Nanobody mutations against a Chromobacterium DUF2513 protein

The target is a DUF2513 domain-containing protein from Chromobacterium: MRRSKTVIKAMLQGIVKADGGNEKEVRTFIAEKTGAGTEEQDFHFALLEEAGFLSSRADGGPMRLAMGVTYTLTWKGHDLLDDLEASPLF

The starting nanobody, numbered sequentially along its chain: QVQLVESGGGLVQAGGSLRLSCAASERTYSIYAMGWFRQAPGKEREFVAAILWSGRSTDYADSVKGRFTISRDNNKNTISLQMNSLKPEDTAVYYCAAFTRSLEGGNFEPHLHWGQGTQVTVSS

Predicted complex (target, then binder):
Amino acid sequence: MRRSKTVIKAMLQGIVKADGGNEKEVRTFIAEKTGAGTEEQDFHFALLEEAGFLSSRADGGPMRLAMGVTYTLTWKGHDLLDDLEASPLF
Amino acid sequence: QVQLVESGGGLVQAGGSLRLSCAASERTYSIYAMGWFRQAPGKEREFVAAILWSGRSTDYADSVKGRFTISRDNNKNTISLQMNSLKPEDTAVYYCAAFTRSLEGGNFEPHLHWGQGTQVTVSS
Repeated sequence: MRRSKTVIKAMLQGIVKADGGNEKEVRTFIAEKTGAGTEEQDFHFALLEEAGFLSSRADGGPMRLAMGVTYTLTWKGHDLLDDLEASPLF
Repeated sequence: QVQLVESGGGLVQAGGSLRLSCAASERTYSIYAMGWFRQAPGKEREFVAAILWSGRSTDYADSVKGRFTISRDNNKNTISLQMNSLKPEDTAVYYCAAFTRSLEGGNFEPHLHWGQGTQVTVSS
């Protein structure tokens, strides 16, 4: 599976839009924007977290975890989003 | 289809320690977290601890913070719960849980899978 700038942009936008919201909100946004399924989204989340563009946390309590993990963008993640939005093809 | 097998429960004196383990049967599902819940007689099942499948983040119930440590085995679909400084109020059936996700028709659908439980009894 290869990286998709379309999926990545939607992921970063979804995380910012959710503003600490649950994973359901973020993942639904990505699917609506791009048609990407669970496997494709998981692939991109793993890559972006490993590269330091976002982080995931389980410390929002059991109700938050039952709705998925919480994502936040790092500084690098915000920079990447700014770059992608500066060249909108989406 | 995810089957969870707990082990390591038993009887221990207050102040003692136990280590619980849980193995998931397969890696064919998108597991994003695993964790432990517990249920004492006459009480509702309560959250104890969880770990993200990436191994980067953990969460604990306030009642167990500093005493319990959840960890993941890098080579297996296995998590462990190290329980130190045990108290009689920790007496419960401990259930392993796996959190999976899928998207169906564009909707995120989380699924929670349970093991059969292992008894932990802490005597004073």

All structures and binding effects here are computed predictions, not experimental measurements.

What do Asp59→Arg, Phe99→Met and Gly106→Asn do to the starting nanobody, our first reference? Binder Asp59, in CDR2, lies against the target's own Asp59 and hydrogen-bonds to its Gly61 backbone. In CDR3, Phe99 rests on target Leu65 and Ala66, and Gly106 grazes target Thr28 and Ala31. Predicted affinity falls. No reliable pose emerges, so the cause cannot be traced to one mutation.

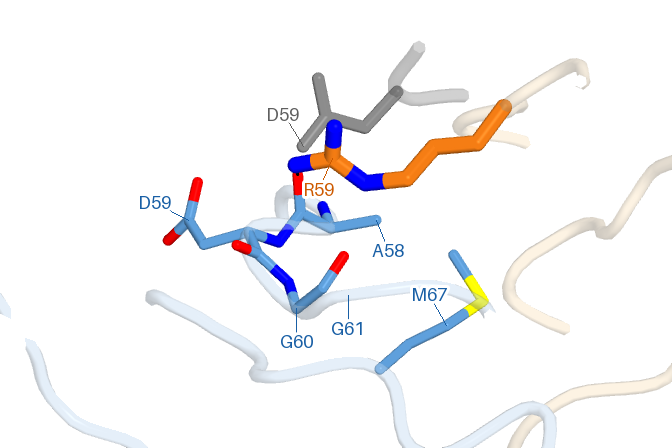
Asp59→Arg near target Asp59 and Gly61, with the old side chain gray, the new one orange and target residues blue. The close-ups each come from a single predicted structure, whose polar contacts are dashed; the text follows the consensus of the predictions, so the two can differ.

What about Asp59→Met alone, replacing the same contacts with target Asp59 and Gly61? This is predicted to improve binding and becomes the reference. Methionine packs against target Ala58, Gly61 and Leu65, while binder Leu52 loses touch with target Ser56. Removing an acid from beside another acid, and covering nonpolar surface instead, probably outweighs the lost hydrogen bond.

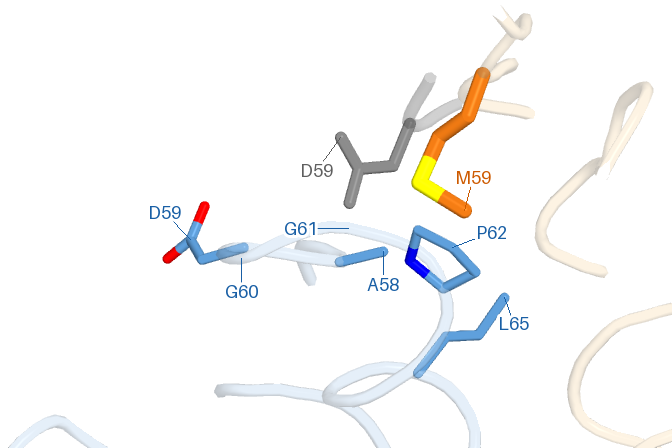
Asp59→Met with target Ala58, Asp59, Gly61 and Leu65.

How do Tyr32→Asn and Ser102→Gly fare? Tyr32, in CDR1, hydrogen-bonds to the backbone of target Leu65, Ala66 and Gly68 and lies against Leu65, Gly68 and Val69. Ser102, in CDR3, only brushes target Thr38. The pair is predicted to impair binding severely. The complex cannot be modelled with confidence, but losing the large ring is a plausible cause.

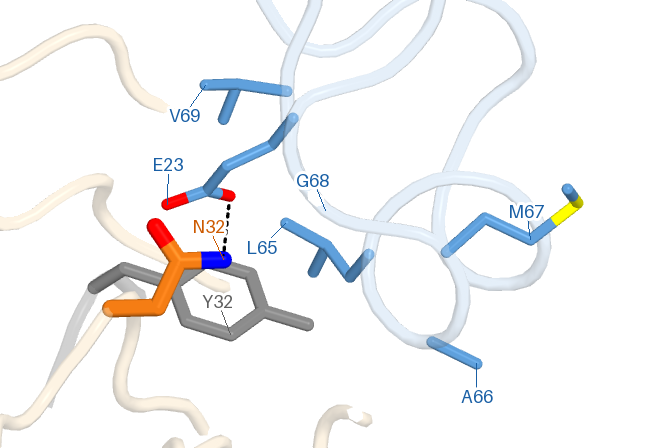
Tyr32→Asn beside target Leu65, Ala66, Gly68 and Val69.

What happens with Ser30→Gly, Leu52→Phe and Phe99→Tyr? Ser30, in CDR1, hydrogen-bonds to target Asp42. Leu52, in CDR2, sits against target Arg57, Ala58 and Val69, and Phe99 against Leu65 and Ala66. Predicted affinity falls sharply, and no dependable pose is found. A lost hydrogen bond, crowding at position 52 or a hydroxyl on nonpolar surface could each contribute.

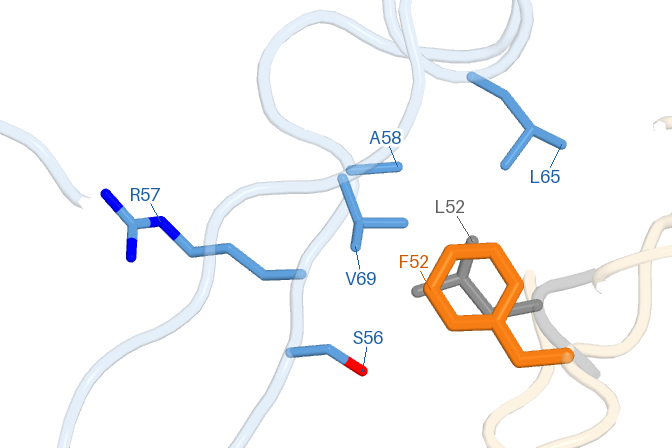
Leu52→Phe among target Arg57, Ala58 and Val69.

And Ala50→Lys, Arg101→Lys and Ser102→Asn? Ala50, in CDR2, just reaches target Leu65, and Ser102 skims Thr38. Arg101, in CDR3, forms salt bridges with target Glu23 and Asp42 and packs on Glu23 and the like-charged Arg27. The set is predicted to diminish binding greatly. The placement is uncertain, though a long, charged lysine may fit poorly where alanine sat beside a leucine.

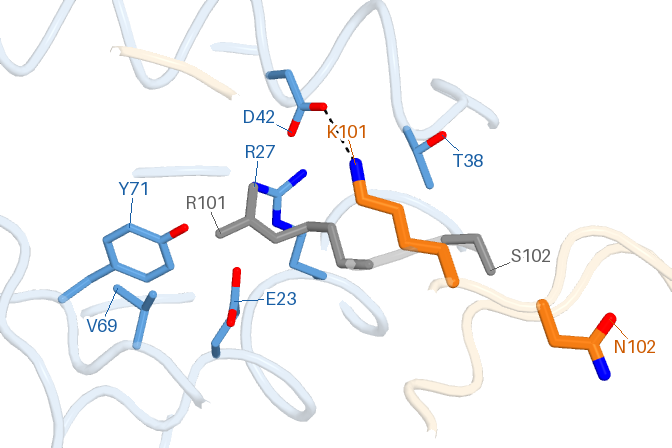
Arg101→Lys and Ser102→Asn near target Glu23, Arg27, Thr38 and Asp42.

Where do Tyr32→His and Ser54→Asp lead? Tyr32 lies along the target's Leu65 to Val69 stretch, and Ser54, in CDR2, hydrogen-bonds to target Glu49. A large fall in predicted affinity follows, with no trustworthy pose. Aspartate may repel Glu49, and histidine offers a smaller, more polar ring.

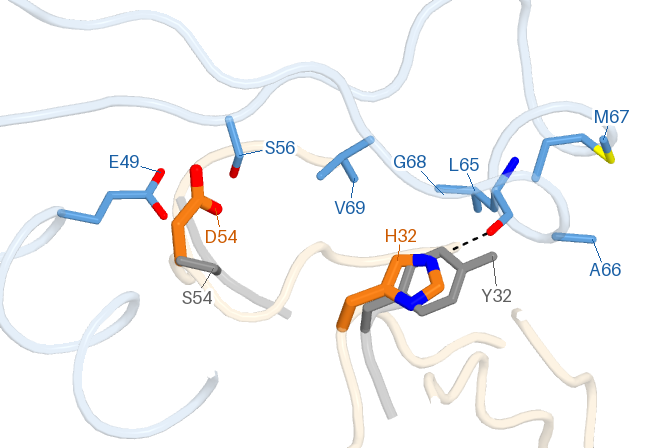
Tyr32→His and Ser54→Asp with target Glu49, Leu65, Gly68 and Val69.

What is the effect of Gly55→Leu, at a CDR2 residue that scarcely meets target Glu49? It is predicted to impair binding. The model settles on no clear pose, and so faint a contact explains little. Glycine may allow a turn in this loop that leucine strains.

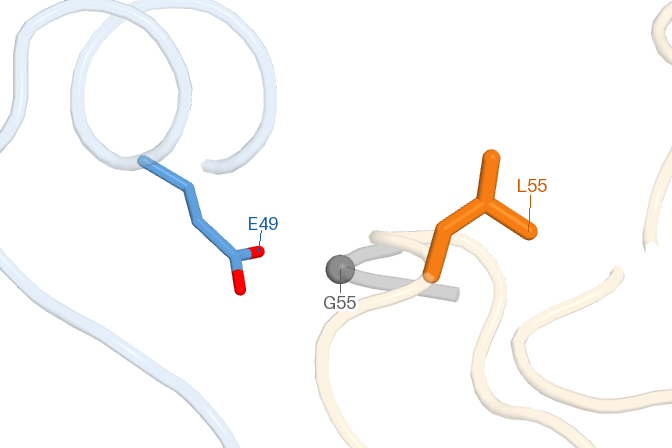
Gly55→Leu near target Glu49.

How does the binder respond to Leu52→Tyr, Phe99→Ile and Leu103→Trp? Leu52 contacts target Arg57, Ala58 and Val69, and Phe99 covers Leu65 and Ala66. Leu103, in CDR3, touches target Gly37 and hydrogen-bonds to Thr38 through its backbone. Predicted affinity falls, and the docking is unreliable. This is another unfavorable set with a ring at 52 and no phenylalanine at 99, though neither change is isolated.

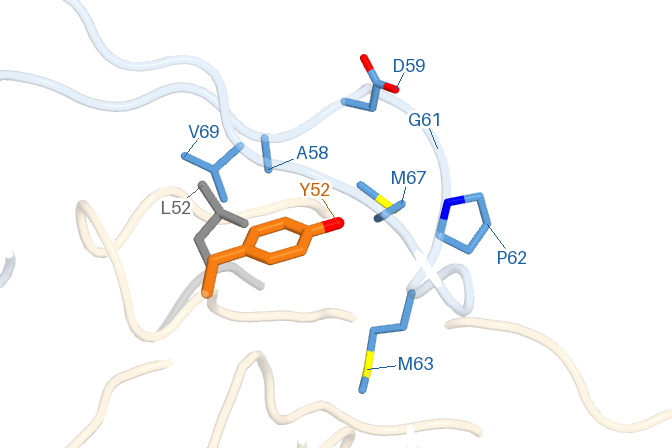
Leu52→Tyr with target Ala58, Pro62, Met63 and Val69.

What comes of Leu103→Asp, Phe108→Leu and Pro110→Ala, all in CDR3? Leu103 meets target Gly37 and Thr38, Phe108 leans on Glu23, Lys24 and Arg27, and Pro110 rests on Ala66 and Met67. Together they are predicted to diminish binding. No convincing complex forms, perhaps because each gives up nonpolar surface and losing proline loosens the loop.

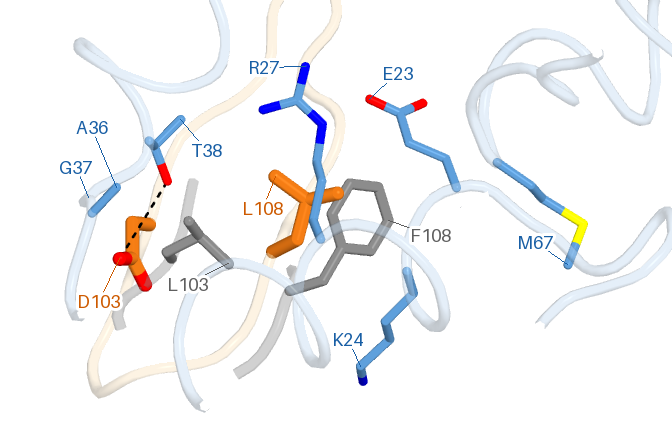
Phe108→Leu and Leu103→Asp near target Glu23, Lys24, Arg27, Gly37 and Thr38.

What does Ala33→Ser do, where CDR1 packs against target Leu65? Predicted affinity falls steeply, and the pose becomes uncertain. Only a hydroxyl has been added, which suggests a snug, nonpolar spot where a polar group would shed water without finding a partner.

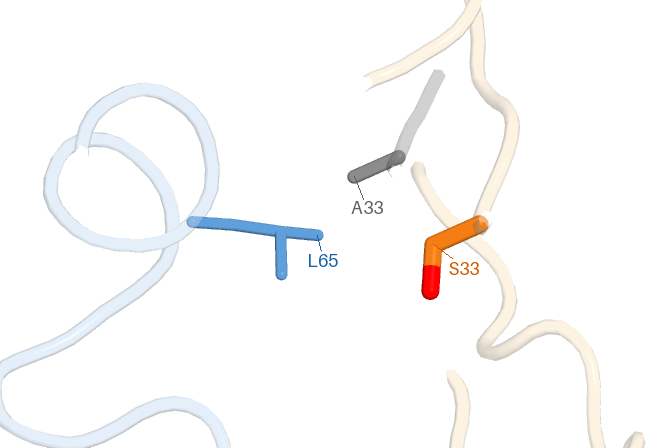
Ala33→Ser beside target Leu65.

How about Ser54→Ile, replacing the serine that hydrogen-bonds to target Glu49? The mutation is predicted to impair binding. Isoleucine packs on target Phe45, Ala46 and Glu49, and its backbone hydrogen-bonds to target Ser56. The extra contacts do not explain the result, though covering a carboxylate with a nonpolar group may be costly.

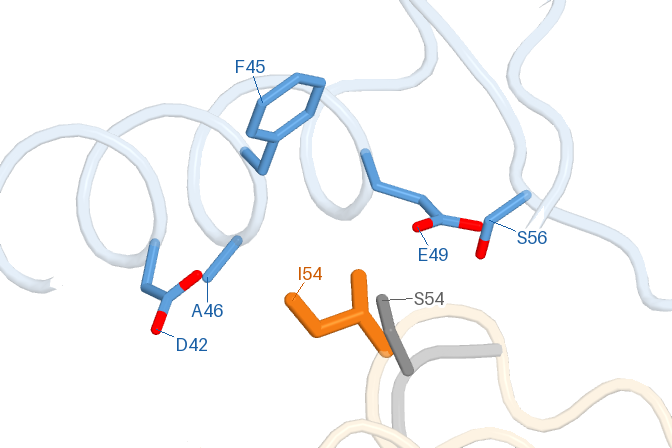
Ser54→Ile with target Phe45, Ala46, Glu49 and Ser56.

What follows from Trp53→Arg and Arg101→Ile? Trp53, in CDR2, has no lasting target contact. Arg101 pairs with target Glu23 and Asp42 but sits close to the target's positive Arg27. Predicted affinity rises, and this design becomes the reference. Ile101 packs against target Glu23, Lys24 and Arg27, while Arg53 makes no steady contact. Binder Leu52 regains target Ser56, Phe108 trades target Glu23 for Thr38 and Gln41, and Ser54 loses its bond to target Glu49.

Isoleucine may suit the hydrocarbon stems of these charged residues while avoiding repulsion from Arg27. Arg53 could also help near an acidic surface, so neither mutation can take sole credit.

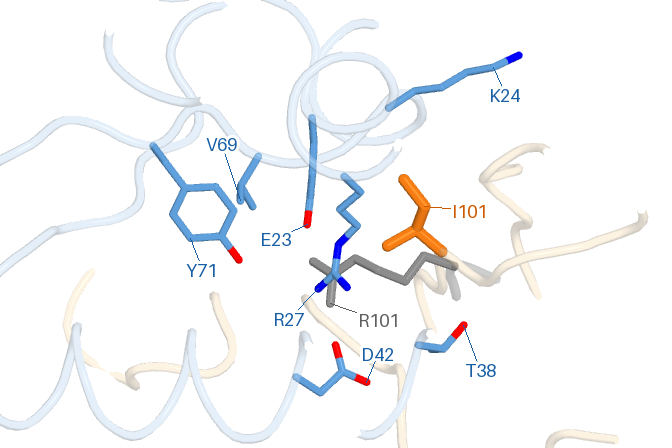
Arg101→Ile among target Glu23, Lys24, Arg27 and Asp42.

What if Leu52→Asp is combined with Met59→Asp? Leu52 lies on target Ser56, Arg57, Ala58 and Val69, and Met59 now on Gly61, Pro62 and Leu65. The pair is predicted to diminish binding drastically. The nanobody shifts: Asp52 grazes target Met63, binder Asp59 forms a salt bridge with target Arg64, and Arg53 hydrogen-bonds to target Ser56. Binder Tyr32 loses its packing on target Leu65 and its bonds to the Leu65 and Ala66 backbone. The new polar contacts apparently cannot replace the nonpolar fit.

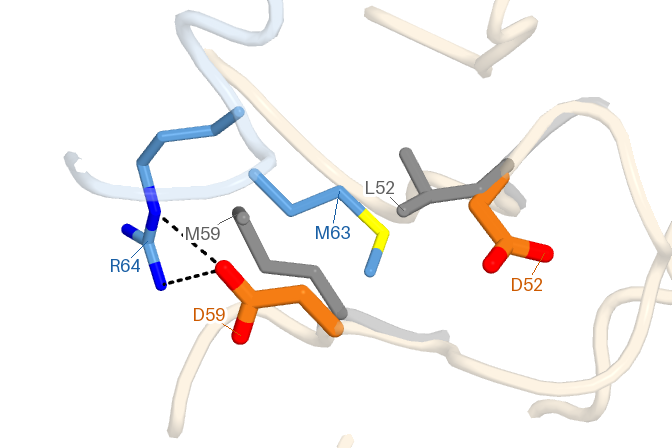
Met59→Asp and Leu52→Asp near target Met63 and Arg64, with the old binder laid onto the new pose.

How do Tyr32→Phe, Ser57→Gly and Leu103→Val compare? Tyr32 bonds to the backbone of target Leu65, Ala66 and Gly68 and packs on Leu65, Gly68 and Val69. Ser57, in CDR2, brushes target Arg57 and Ala58, and Leu103 holds Thr38 by a backbone hydrogen bond. This round is predicted to boost binding and supplies the new reference.

Phe32 keeps target Gly68 and Val69 without the hydrogen bonds, Gly57 has no stable contact, and Val103 retains the Thr38 bond while packing on target Arg27. Binder Arg27 gains a salt bridge to target Glu39, Arg53 reaches target Ala46, and Glu104 hydrogen-bonds to target Thr38. Binder Leu52 leaves target Ser56, and Phe108 leaves target Thr38 and Gln41. The smaller side chains may let the loops settle more favorably.

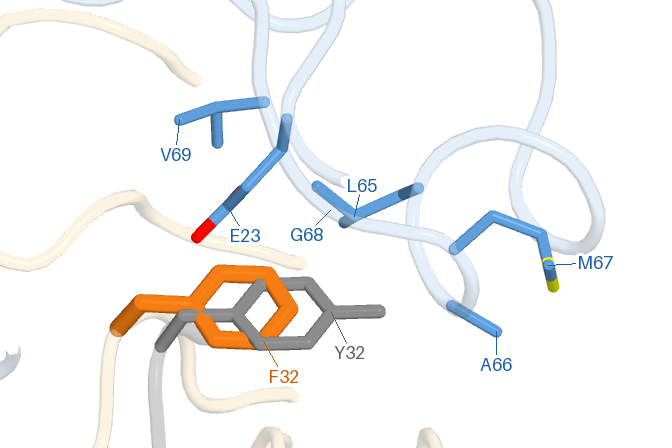
Tyr32→Phe beside target Leu65, Gly68 and Val69.

What do the reversals Phe32→Tyr and Val103→Leu do with Gly57 kept? Phe32 rests on target Gly68 and Val69, and Val103 touches target Arg27 and bonds to Thr38. Predicted affinity falls. Tyr32 recovers its backbone bonds and Leu65 contact, Leu103 keeps only the Thr38 bond, and binder Ser30 bonds to target Asp42. However, binder Arg27 loses target Glu39, Tyr29 loses target Phe43, and Arg53 leaves target Ala46 and sits near the target's like-charged Arg27. Phe32, Val103 or both therefore seem to matter, and extra hydrogen bonds do not ensure a better prediction.

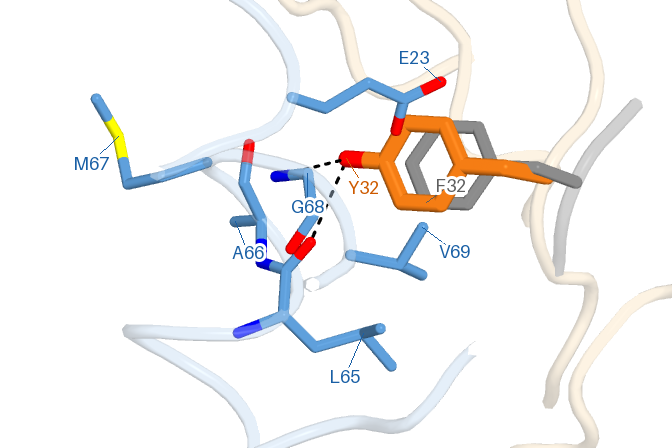
Phe32→Tyr beside target Leu65, Ala66, Gly68 and Val69.

What results from Tyr29→Trp, Phe99→Gln and Phe108→Met? Tyr29, in CDR1, lies against target Asp42, Phe43 and Ala46. Phe99 covers target Leu65 and Ala66, and Phe108 touches Glu23, Lys24, Arg27 and Met67. The combination is predicted to impair binding heavily, leaving no credible pose. Enlarging one ring and removing the others probably disrupts packing, though their shares are unknown.

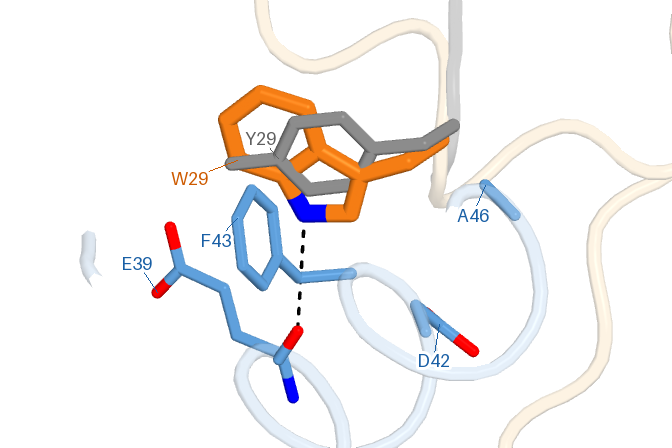
Tyr29→Trp near target Glu39, Asp42, Phe43 and Ala46.

Which design comes out best? It carries Tyr32→Phe, Trp53→Arg, Ser57→Gly, Asp59→Met, Arg101→Ile and Leu103→Val. Its predicted affinity is far above the start's, and its interface is modelled with confidence.

Its sequence is: QVQLVESGGGLVQAGGSLRLSCAASERTYSIFAMGWFRQAPGKEREFVAAILRSGRGTMYADSVKGRFTISRDNNKNTISLQMNSLKPEDTAVYYCAAFTISVEGGNFEPHLHWGQGTQVTVSS

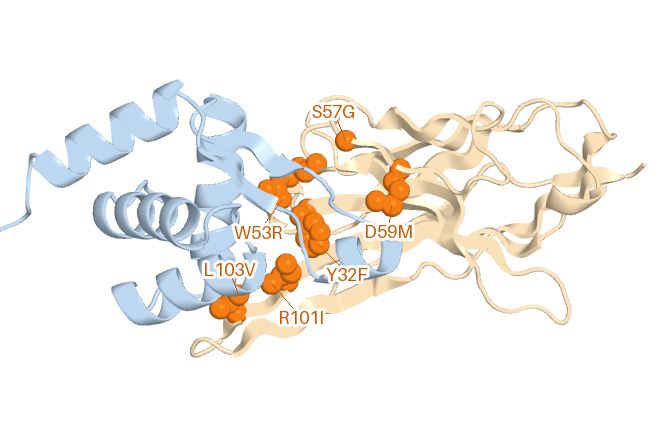
The final complex, with the target pale blue, the binder pale orange and side chains that differ from the start as orange spheres.

What does this target want from a binder? The predictions favor nonpolar cover for its Gly61 to Val69 stretch, supplied by binder Phe32, Ala33, Phe47, Leu52, Met59, Phe99 and Pro110. Single mutations support methionine at 59 and alanine at 33 most directly. Against the target helix bearing Glu23 and Arg27, they favor the hydrophobic Ile101, Val103 and Phe108, although that evidence comes from combined changes. Binder Tyr29 and Arg53 cover target Ala46, while binder Arg27 pairs with target Glu39, and Glu104 and the Val103 backbone bond to target Thr38.

The predictions argue against a hydroxyl at binder position 33, bulky hydrophobic residues at 54 or 55, and paired acids at 52 and 59. Every set that replaced Leu52, Phe99 or Phe108 also fared worse. Overall, they favor close nonpolar packing over simply adding hydrogen bonds or salt bridges.